# Mutating a nanobody against a nuclear transport factor 2 family protein

The target was a bacterial nuclear transport factor 2 family protein.

Target sequence: MILLFLAIGSSDNSDSKKTTKDPRTQRIESQFSQWDGSHRNLVKLIKESMNDAKSFEHVETSYWDMGEYLIVKTTFRGKNAFGGVVKNWVKAKVDLDGNILEVLEQGP

Starting nanobody, numbered sequentially along the chain: EVQLVESGGGVVQPGGSLRLSCAASGFTFSLFAMYWYRQAAGIERELIASISGGGRTNYVDSVKGRFTISRDNSENTMYLQMNSLRAEDTGLYYCATQVNLGGDGTTVWGQGTLVTVSS

Co-folded model of the target and the binder:
Amino acid sequence: MILLFLAIGSSDNSDSKKTTKDPRTQRIESQFSQWDGSHRNLVKLIKESMNDAKSFEHVETSYWDMGEYLIVKTTFRGKNAFGGVVKNWVKAKVDLDGNILEVLEQGP
Amino acid sequence: EVQLVESGGGVVQPGGSLRLSCAASGFTFSLFAMYWYRQAAGIERELIASISGGGRTNYVDSVKGRFTISRDNSENTMYLQMNSLRAEDTGLYYCATQVNLGGDGTTVWGQGTLVTVSS
């Protein structure tokens, strides 16, 4: 009965920078939830404009780094005006601090 | 609640000009693209011009060079400058937007403003 040592990496937080990513990448990534990858401010905007915000369910978020801004696409489910649960997506232009600059498209 | 109200329609001779306005309320106007549609009698509404939140414009070929879409985000208003008007431009003109982000792409419409081009 050998192994029991797998408890290693739990080192302290003394050097707290657990990422070697540059500051710009950290700035961008801080806009997104570590739990489900959702973009915090875009989800807030979507919920404010939904028929039934409490029905919101995040499905997927992707982003594209365009240099001075991001394009962020969020796919989600929610109830439409008729009560049916539908899957929708929204694309937005977002600055490097997470502010929504404009809504570009939505669908399916 | 989102409201769009068109104005500026009227009767004009061929070759004349009109300027339409679309007053918007109930949403953060600067974030959303805005659209002009027109509807002639017996025909489906057709998109004729669009302007993004950032000011980028697009036109259908039949109005390029004659119509100019613009917006004033500080006044929550979109405009359509219509020059060199023709009889086929007669119709009901609507502004529209898609601000209901969870509603299957539901379009919000104004009530329309009538443009009549006749001698």

All structures and binding outcomes here were computed, not measured.

## N100Y + G102N

In the binder's third recognition loop, CDR3, Asn100 and Gly102 only grazed the target around its Ser49. The predicted effect on binding was positive, and both mutations were kept. Tyr100 remained peripheral, but Asn102 hydrogen-bonded to target Asn51 and made a backbone bond with target Asn88, possibly anchoring the loop.

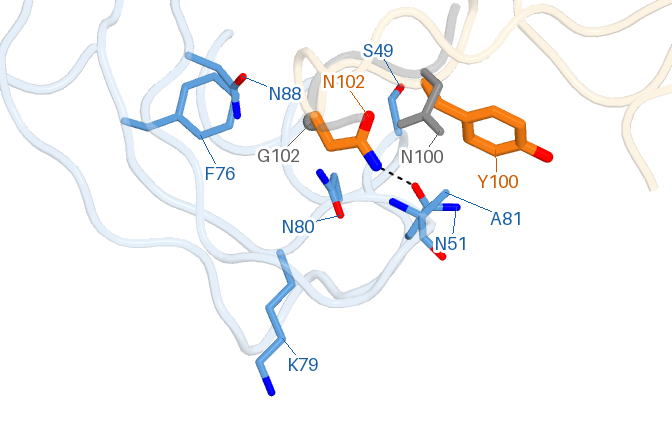
N100Y + G102N near target Ser49, Asn51 and Asn88, with old side chains gray, new ones orange and target residues blue. Throughout, dashed lines are the polar contacts of just the one model drawn; a bond that most other predictions lack is treated as absent in the text.

## V99Q + L101N

Binder Val99 brushed target Ser49, while Leu101 nestled against target Leu45, Ile46, Ser49 and Val90. The pair appeared highly detrimental to predicted binding and was discarded. No reliable pose emerged, plausibly because a polar amide suited leucine's largely nonpolar surroundings poorly.

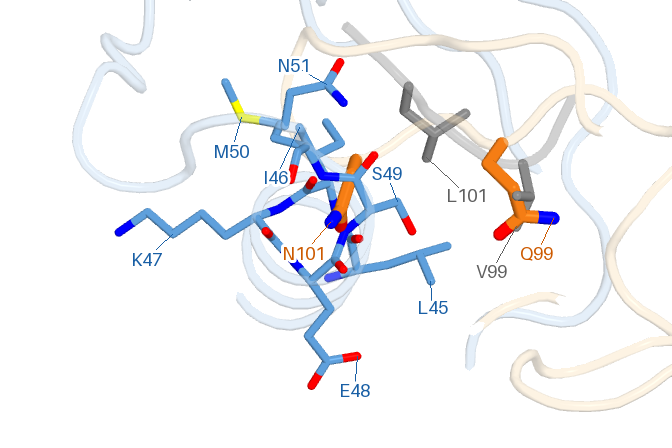
V99Q + L101N overlaid on the earlier pose, near target Leu45, Ile46 and Ser49.

## G53A + R56S

In CDR2, both residues held target Glu102, Gly53 by a backbone hydrogen bond and Arg56 by a salt bridge. The prediction was a probable severe impairment, and neither mutation was kept. The binder could not be placed confidently. Losing the charge pair or crowding the glycine site could have been responsible.

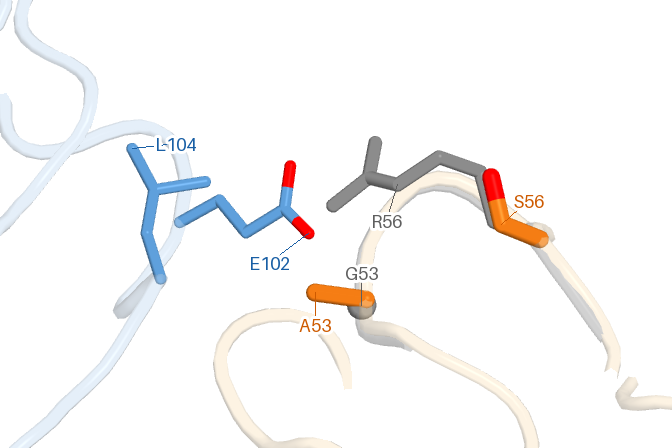
G53A + R56S overlaid on the earlier pose, beside target Glu102 and Leu104.

## F32W

Phe32 in CDR1 rested on target Val103. With tryptophan, the binder was predicted to bind more avidly, and this became the best design so far. Trp32 retained the contact, although Leu101 left target Leu45 and Asn102 lost its bond to target Asn88. The larger ring may have covered the nonpolar surface better, but the contacts alone did not explain the gain.

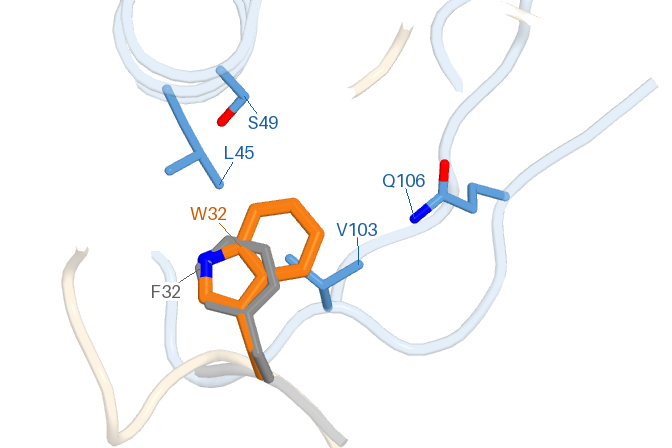
F32W among target Leu45, Ser49, Val103 and Gln106.

## Y100R + L101N

Binder Tyr100 skimmed target Ser49 and Gln106. Leu101 lay against both, and against target Ile46 and Val90. Judged against the best design so far, the modelled effect was a large reduction in binding, and the candidate was dropped. It yielded no dependable pose, again suggesting a need for leucine, although L101N was never tested alone.

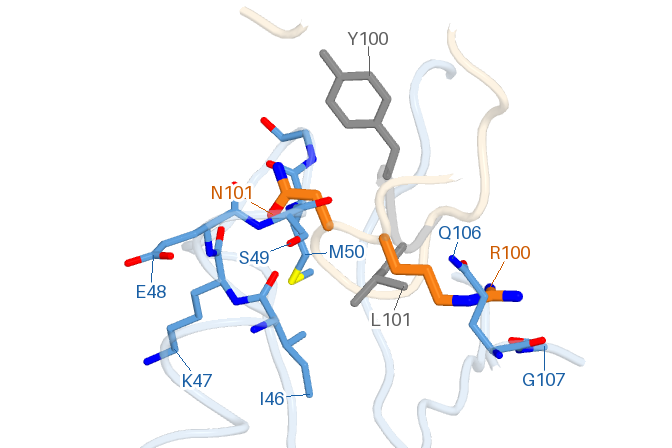
Y100R + L101N overlaid on the earlier pose, near target Ile46, Ser49 and Gln106.

## G105L

Gly105 in CDR3 had no lasting target contact. Introducing leucine was predicted to lower binding sharply, so glycine stayed. No convincing complex was available to explain this. Glycine permits backbone angles unfavorable to other residues, and the loop may have needed that freedom.

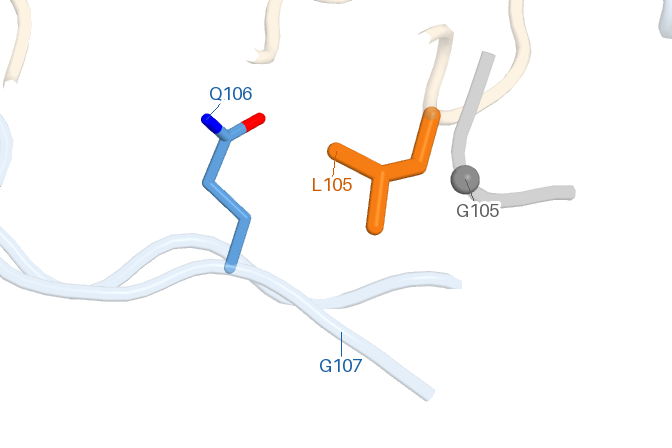
G105L near target Gln106 and Gly107.

## Q98K + V99N

In CDR3, Gln98 made a backbone hydrogen bond to target Gln106, and Val99 lightly touched target Ser49. The computed effect on binding was strongly negative, and the pair was rejected. Both contacts survived, but Asn102 lost its hydrogen bond to target Asn51, suggesting a disturbance farther along the loop.

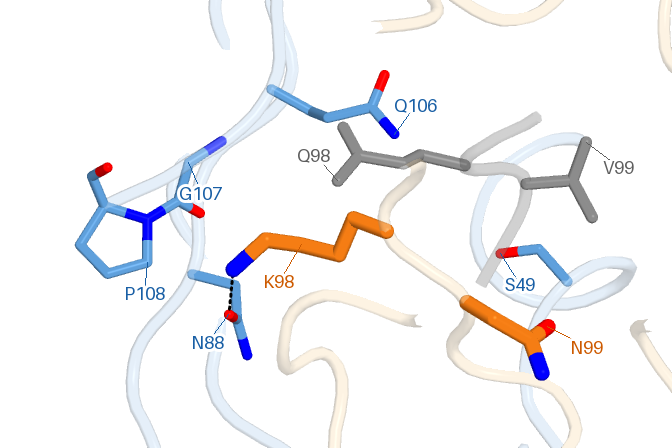
Q98K + V99N near target Ser49, Asn88 and Gln106.

## W32Y + Y100E

Binder Trp32 leaned on target Val103, while Tyr100 grazed target Ser49 and Gln106. These mutations appeared very damaging to modelled binding and were abandoned. The pose was uncertain. A smaller, hydroxyl-bearing ring and a carboxylate that is costly to strip of water were both possible causes.

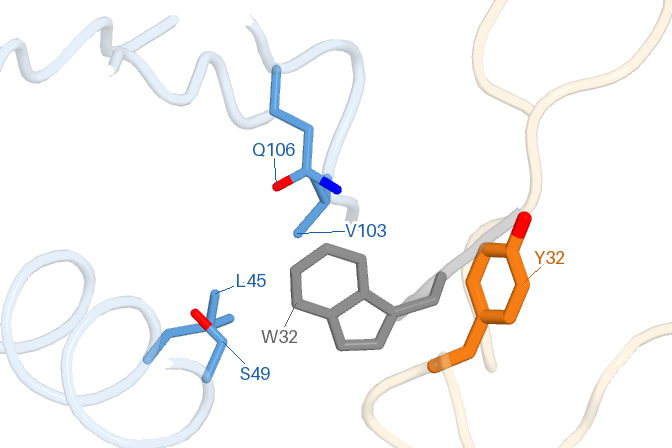
W32Y among target Leu45, Ser49, Val103 and Gln106.

## N102G

Binder Asn102 hydrogen-bonded to target Asn51 and touched target Asn80. The forecast for reverting it was a probable impairment, so asparagine remained. Gly102 made a backbone bond to target Asn88, and Asp104 took over the bond to target Asn51, but Gln98 lost its bond to target Gln106. This isolated change supported a role for asparagine, perhaps in positioning CDR3.

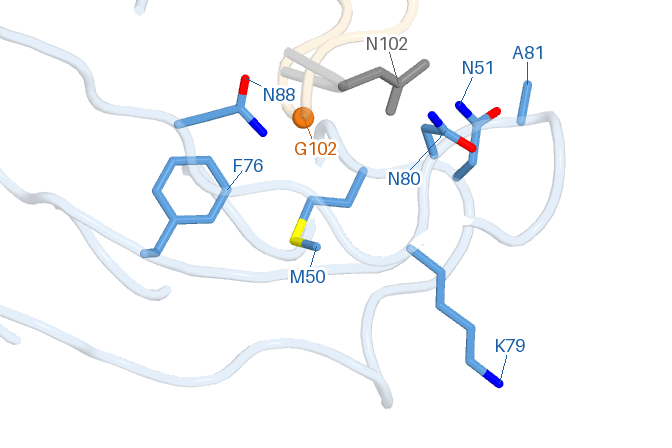
N102G near target Asn51, Asn80 and Asn88.

## S52P + G54M + R56Y + Y100F

Target Glu102 received a glancing contact from binder Ser52, a backbone bond from Gly54 and a salt bridge from Arg56. Binder Tyr100 brushed target Ser49 and Gln106. The candidate was expected to bind far less avidly and was set aside. No trustworthy pose resulted. Removing the positive charge or constraining CDR2 with proline might have undone its grip.

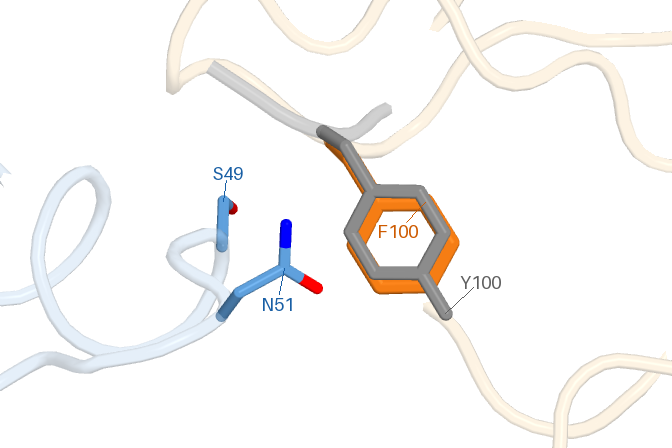
Y100F beside target Ser49 and Asn51.

## S30G + A33P + G54M + V99Y

In CDR1, Ser30 grazed target Leu101 and Ala33 had no steady partner. Gly54 bonded to target Glu102, and Val99 skimmed target Ser49. Against the best design so far, the predicted effect was an improvement, and all four mutations were carried forward.

Gly30 stayed marginal, while Pro33 met target Val103. Met54 preserved the backbone bond and lay across target Lys93, Leu101 and Glu102. Tyr99 pressed on target Ser49 and hydrogen-bonded to the backbone of target Glu48. Broader packing probably outweighed two costs: Arg56 approached the like-charged target Lys93, and Leu31 lost contact with target Leu45.

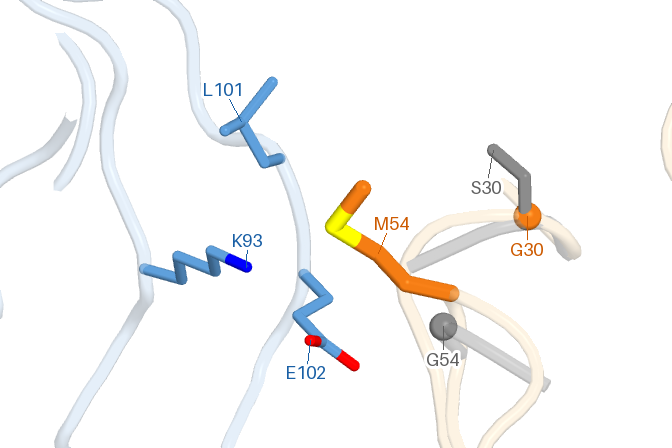
S30G + G54M near target Lys93, Leu101 and Glu102.

## T28F + L101I

Thr28 in CDR1 made no persistent contact. Binder Leu101 fitted among target Ile46, Ser49, Phe76, Val90 and Gln106. Introducing the pair lowered predicted binding greatly, and it was not retained. No pose was secure. Isoleucine branches closer to the backbone, so the site may have demanded leucine's shape, though Phe28 could also have contributed.

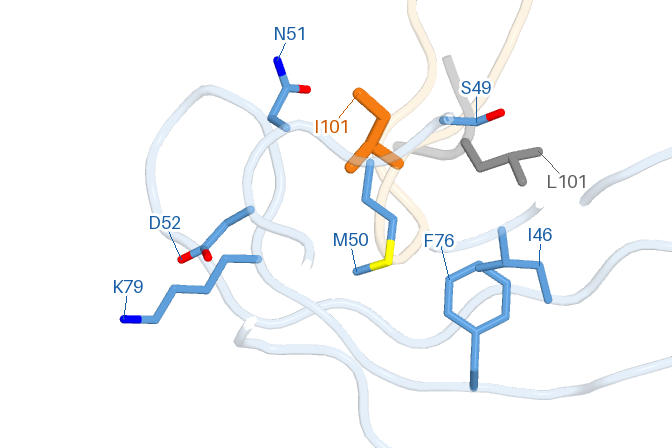
L101I overlaid on the earlier pose, near target Ile46, Ser49 and Phe76.

## G30R + Q98K

Binder Gly30 scarcely reached target Leu101, and Gln98 made its backbone bond to target Gln106. The modelled effect on binding was positive, and both mutations were adopted. Arg30 brushed target Ile100 and Leu101, while Lys98 kept the bond. Such small differences left the gain unexplained, but suggested that V99N had been the liability in Q98K + V99N.

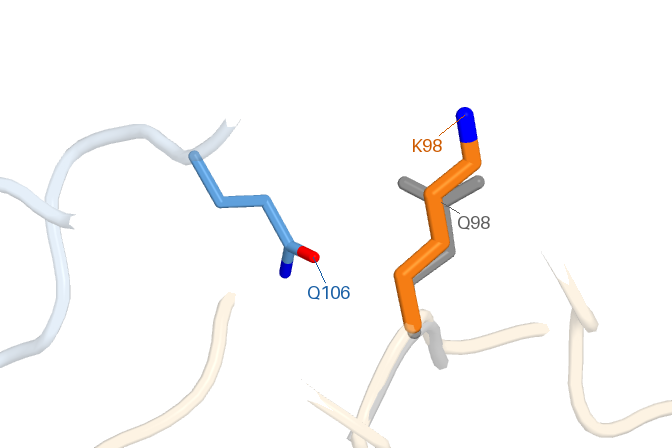
Q98K beside target Gln106.

## R30K

Binder Arg30 lightly contacted target Ile100 and Leu101. Lysine appeared detrimental to predicted binding, so arginine stayed. Lys30 reached only target Leu101. Because charge was conserved, arginine's length or flat guanidinium group probably mattered.

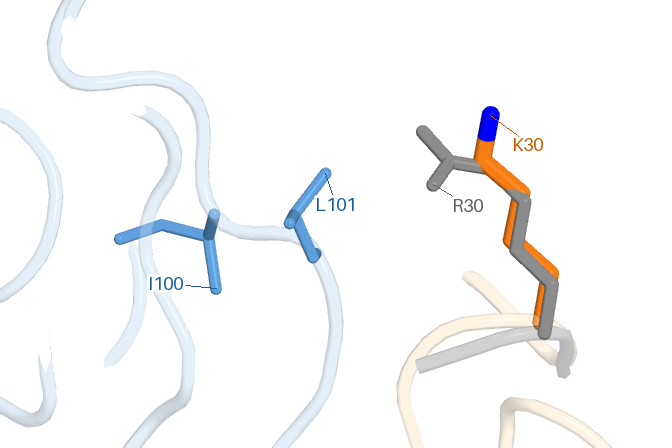
R30K beside target Ile100 and Leu101.

## D104T

Asp104 in CDR3 grazed target Asn80 and Phe82. The computed verdict was a probable impairment, and aspartate was retained. Thr104 sat more closely against target Phe82, so the contacts did not account for the loss. The carboxylate may have supported the loop's shape.

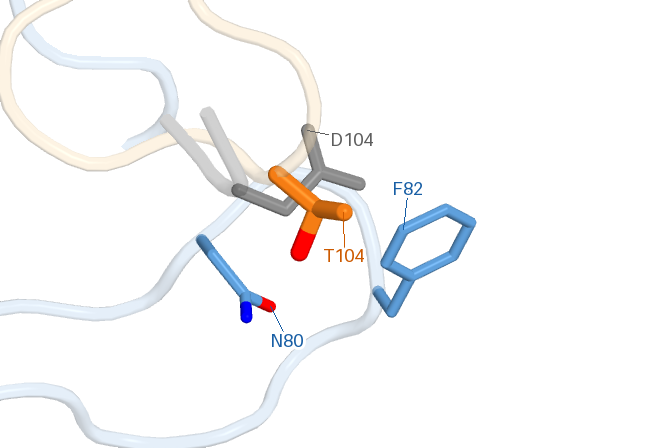
D104T beside target Asn80 and Phe82.

## Y99F

Binder Tyr99 rested on target Ser49 and bonded to the backbone of target Glu48. With phenylalanine, the binder was expected to bind much as before, and tyrosine stayed. Phe99 lost the bond but kept the packing. Leu101 shed several contacts, while binder Leu31, Trp32 and Lys98 gained others. The hydroxyl therefore seemed dispensable.

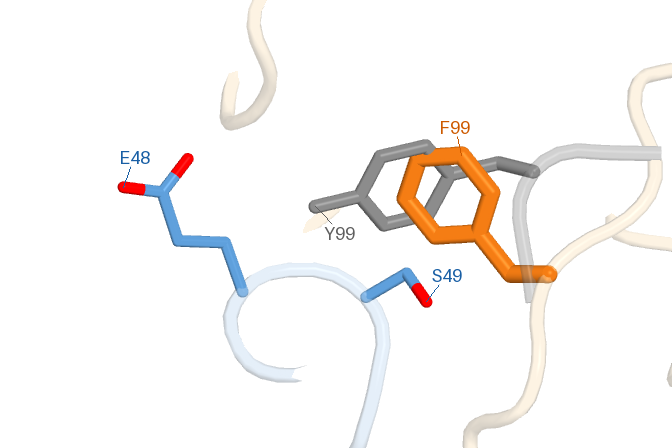
Y99F beside target Glu48 and Ser49.

## M54G + K98Q + Y99V + N102G

Binder Met54 lay on target Lys93 and Glu102, Lys98 bonded to target Gln106, Tyr99 engaged target Glu48 and Ser49, and Asn102 now touched target Met50. Against the best design so far, these reversions brought a large predicted reduction in binding and were rejected. Backbone bonds persisted at positions 54 and 98, but the methionine packing vanished, and Val99 and Gly102 made only faint contacts. Pro33 also left target Val103, and Ser52 lost a bond to target Glu102. Backbone bonds apparently could not substitute for side-chain fit.

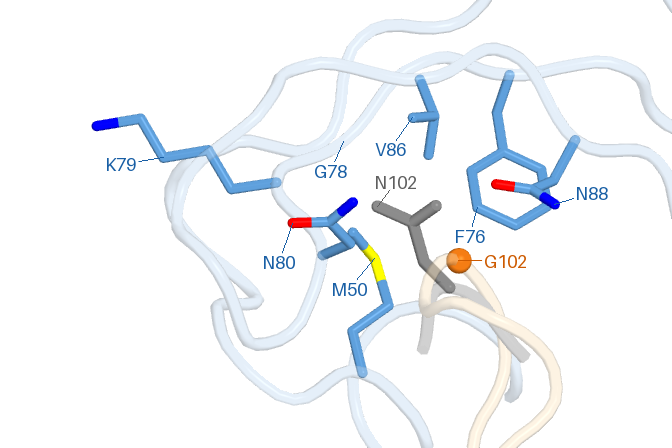
N102G near target Met50, Phe76, Asn80 and Asn88.

## Y99I + N102Y

Binder Tyr99 contacted target Glu48 and Ser49, and Asn102 adjoined target Met50. Introducing these mutations was predicted to lower binding, and neither was kept. Ile99 still met target Ser49, while Tyr102 lay on target Asn80 and Ala81. Leu31 and Tyr100 gained contacts, but Met54 lost target Lys93, and Leu101 lost target Ile46 and Gln106. The bulky new ring may have shifted the binder off those anchors.

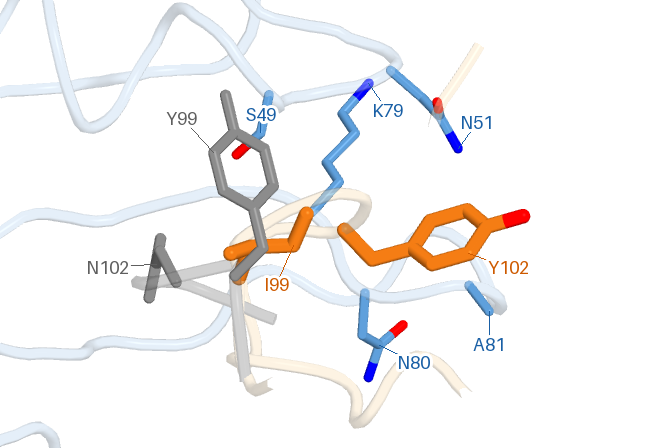
Y99I + N102Y near target Ser49, Asn80 and Ala81, with the old binder overlaid on the new pose.

## W32F + S52T + Y99V + N102G

Binder Trp32 by now spanned target Leu45, Ser49 and Val103, and Ser52 hydrogen-bonded to target Glu102. Tyr99 and Asn102 lined the target from Glu48 to Met50. The candidate was predicted to bind much less avidly and was discarded. Thr52 kept its bond and Gly102 made a backbone bond to target Asn88, but Phe32 reached only target Val103, which Pro33 lost, and Val99 merely grazed target Ser49. Reduced aromatic coverage was a likely cause.

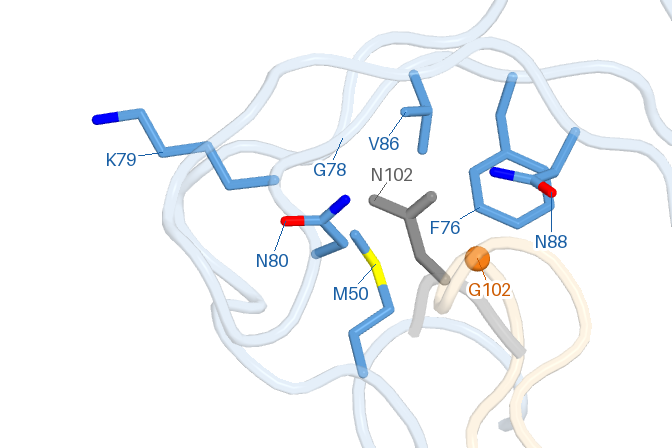
N102G near target Met50, Lys79, Val86 and Asn88.

## The resulting design and the target's preferences

The best design overall carried S30R + F32W + A33P + G54M + Q98K + V99Y + N100Y + G102N and was predicted to bind far better than the starting nanobody.

Final sequence: EVQLVESGGGVVQPGGSLRLSCAASGFTFRLWPMYWYRQAAGIERELIASISGMGRTNYVDSVKGRFTISRDNSENTMYLQMNSLRAEDTGLYYCATKYYLNGDGTTVWGQGTLVTVSS

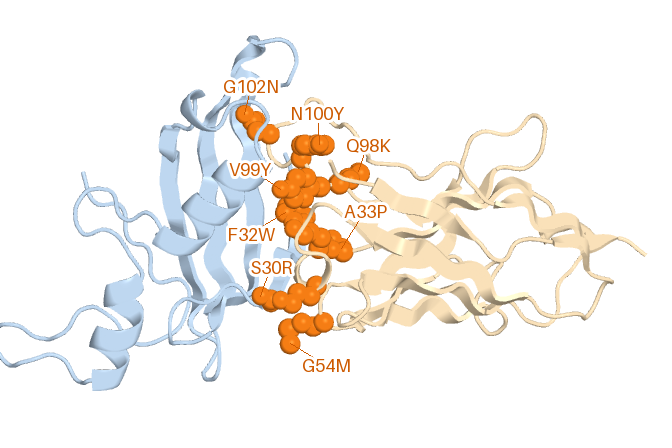
The final complex, with the target pale blue, the binder pale orange and side chains differing from the start as orange spheres.

The predictions favored nonpolar coverage of target Leu45, Ile46, Val90 and Val103, supplied by leucine at binder position 101 and tryptophan at 32, alongside Pro33. Binder Leu31 paired its backbone with target Val103. Around target Glu102, they favored a polar network of binder Ser52, Arg56 and the backbone at 53 and 54, with Met54 adding packing.

Elsewhere on the binder, they favored an aromatic ring at 99 against target Ser49, with or without a hydroxyl. Single substitutions supported arginine at 30, asparagine at 102, aspartate at 104 and glycine at 105, even where direct contact was sparse or absent.

The predictions argued against bulk at 105 and, on the evidence of combined mutations only, against replacing binder Leu101, removing Arg56 or placing a charge at 100.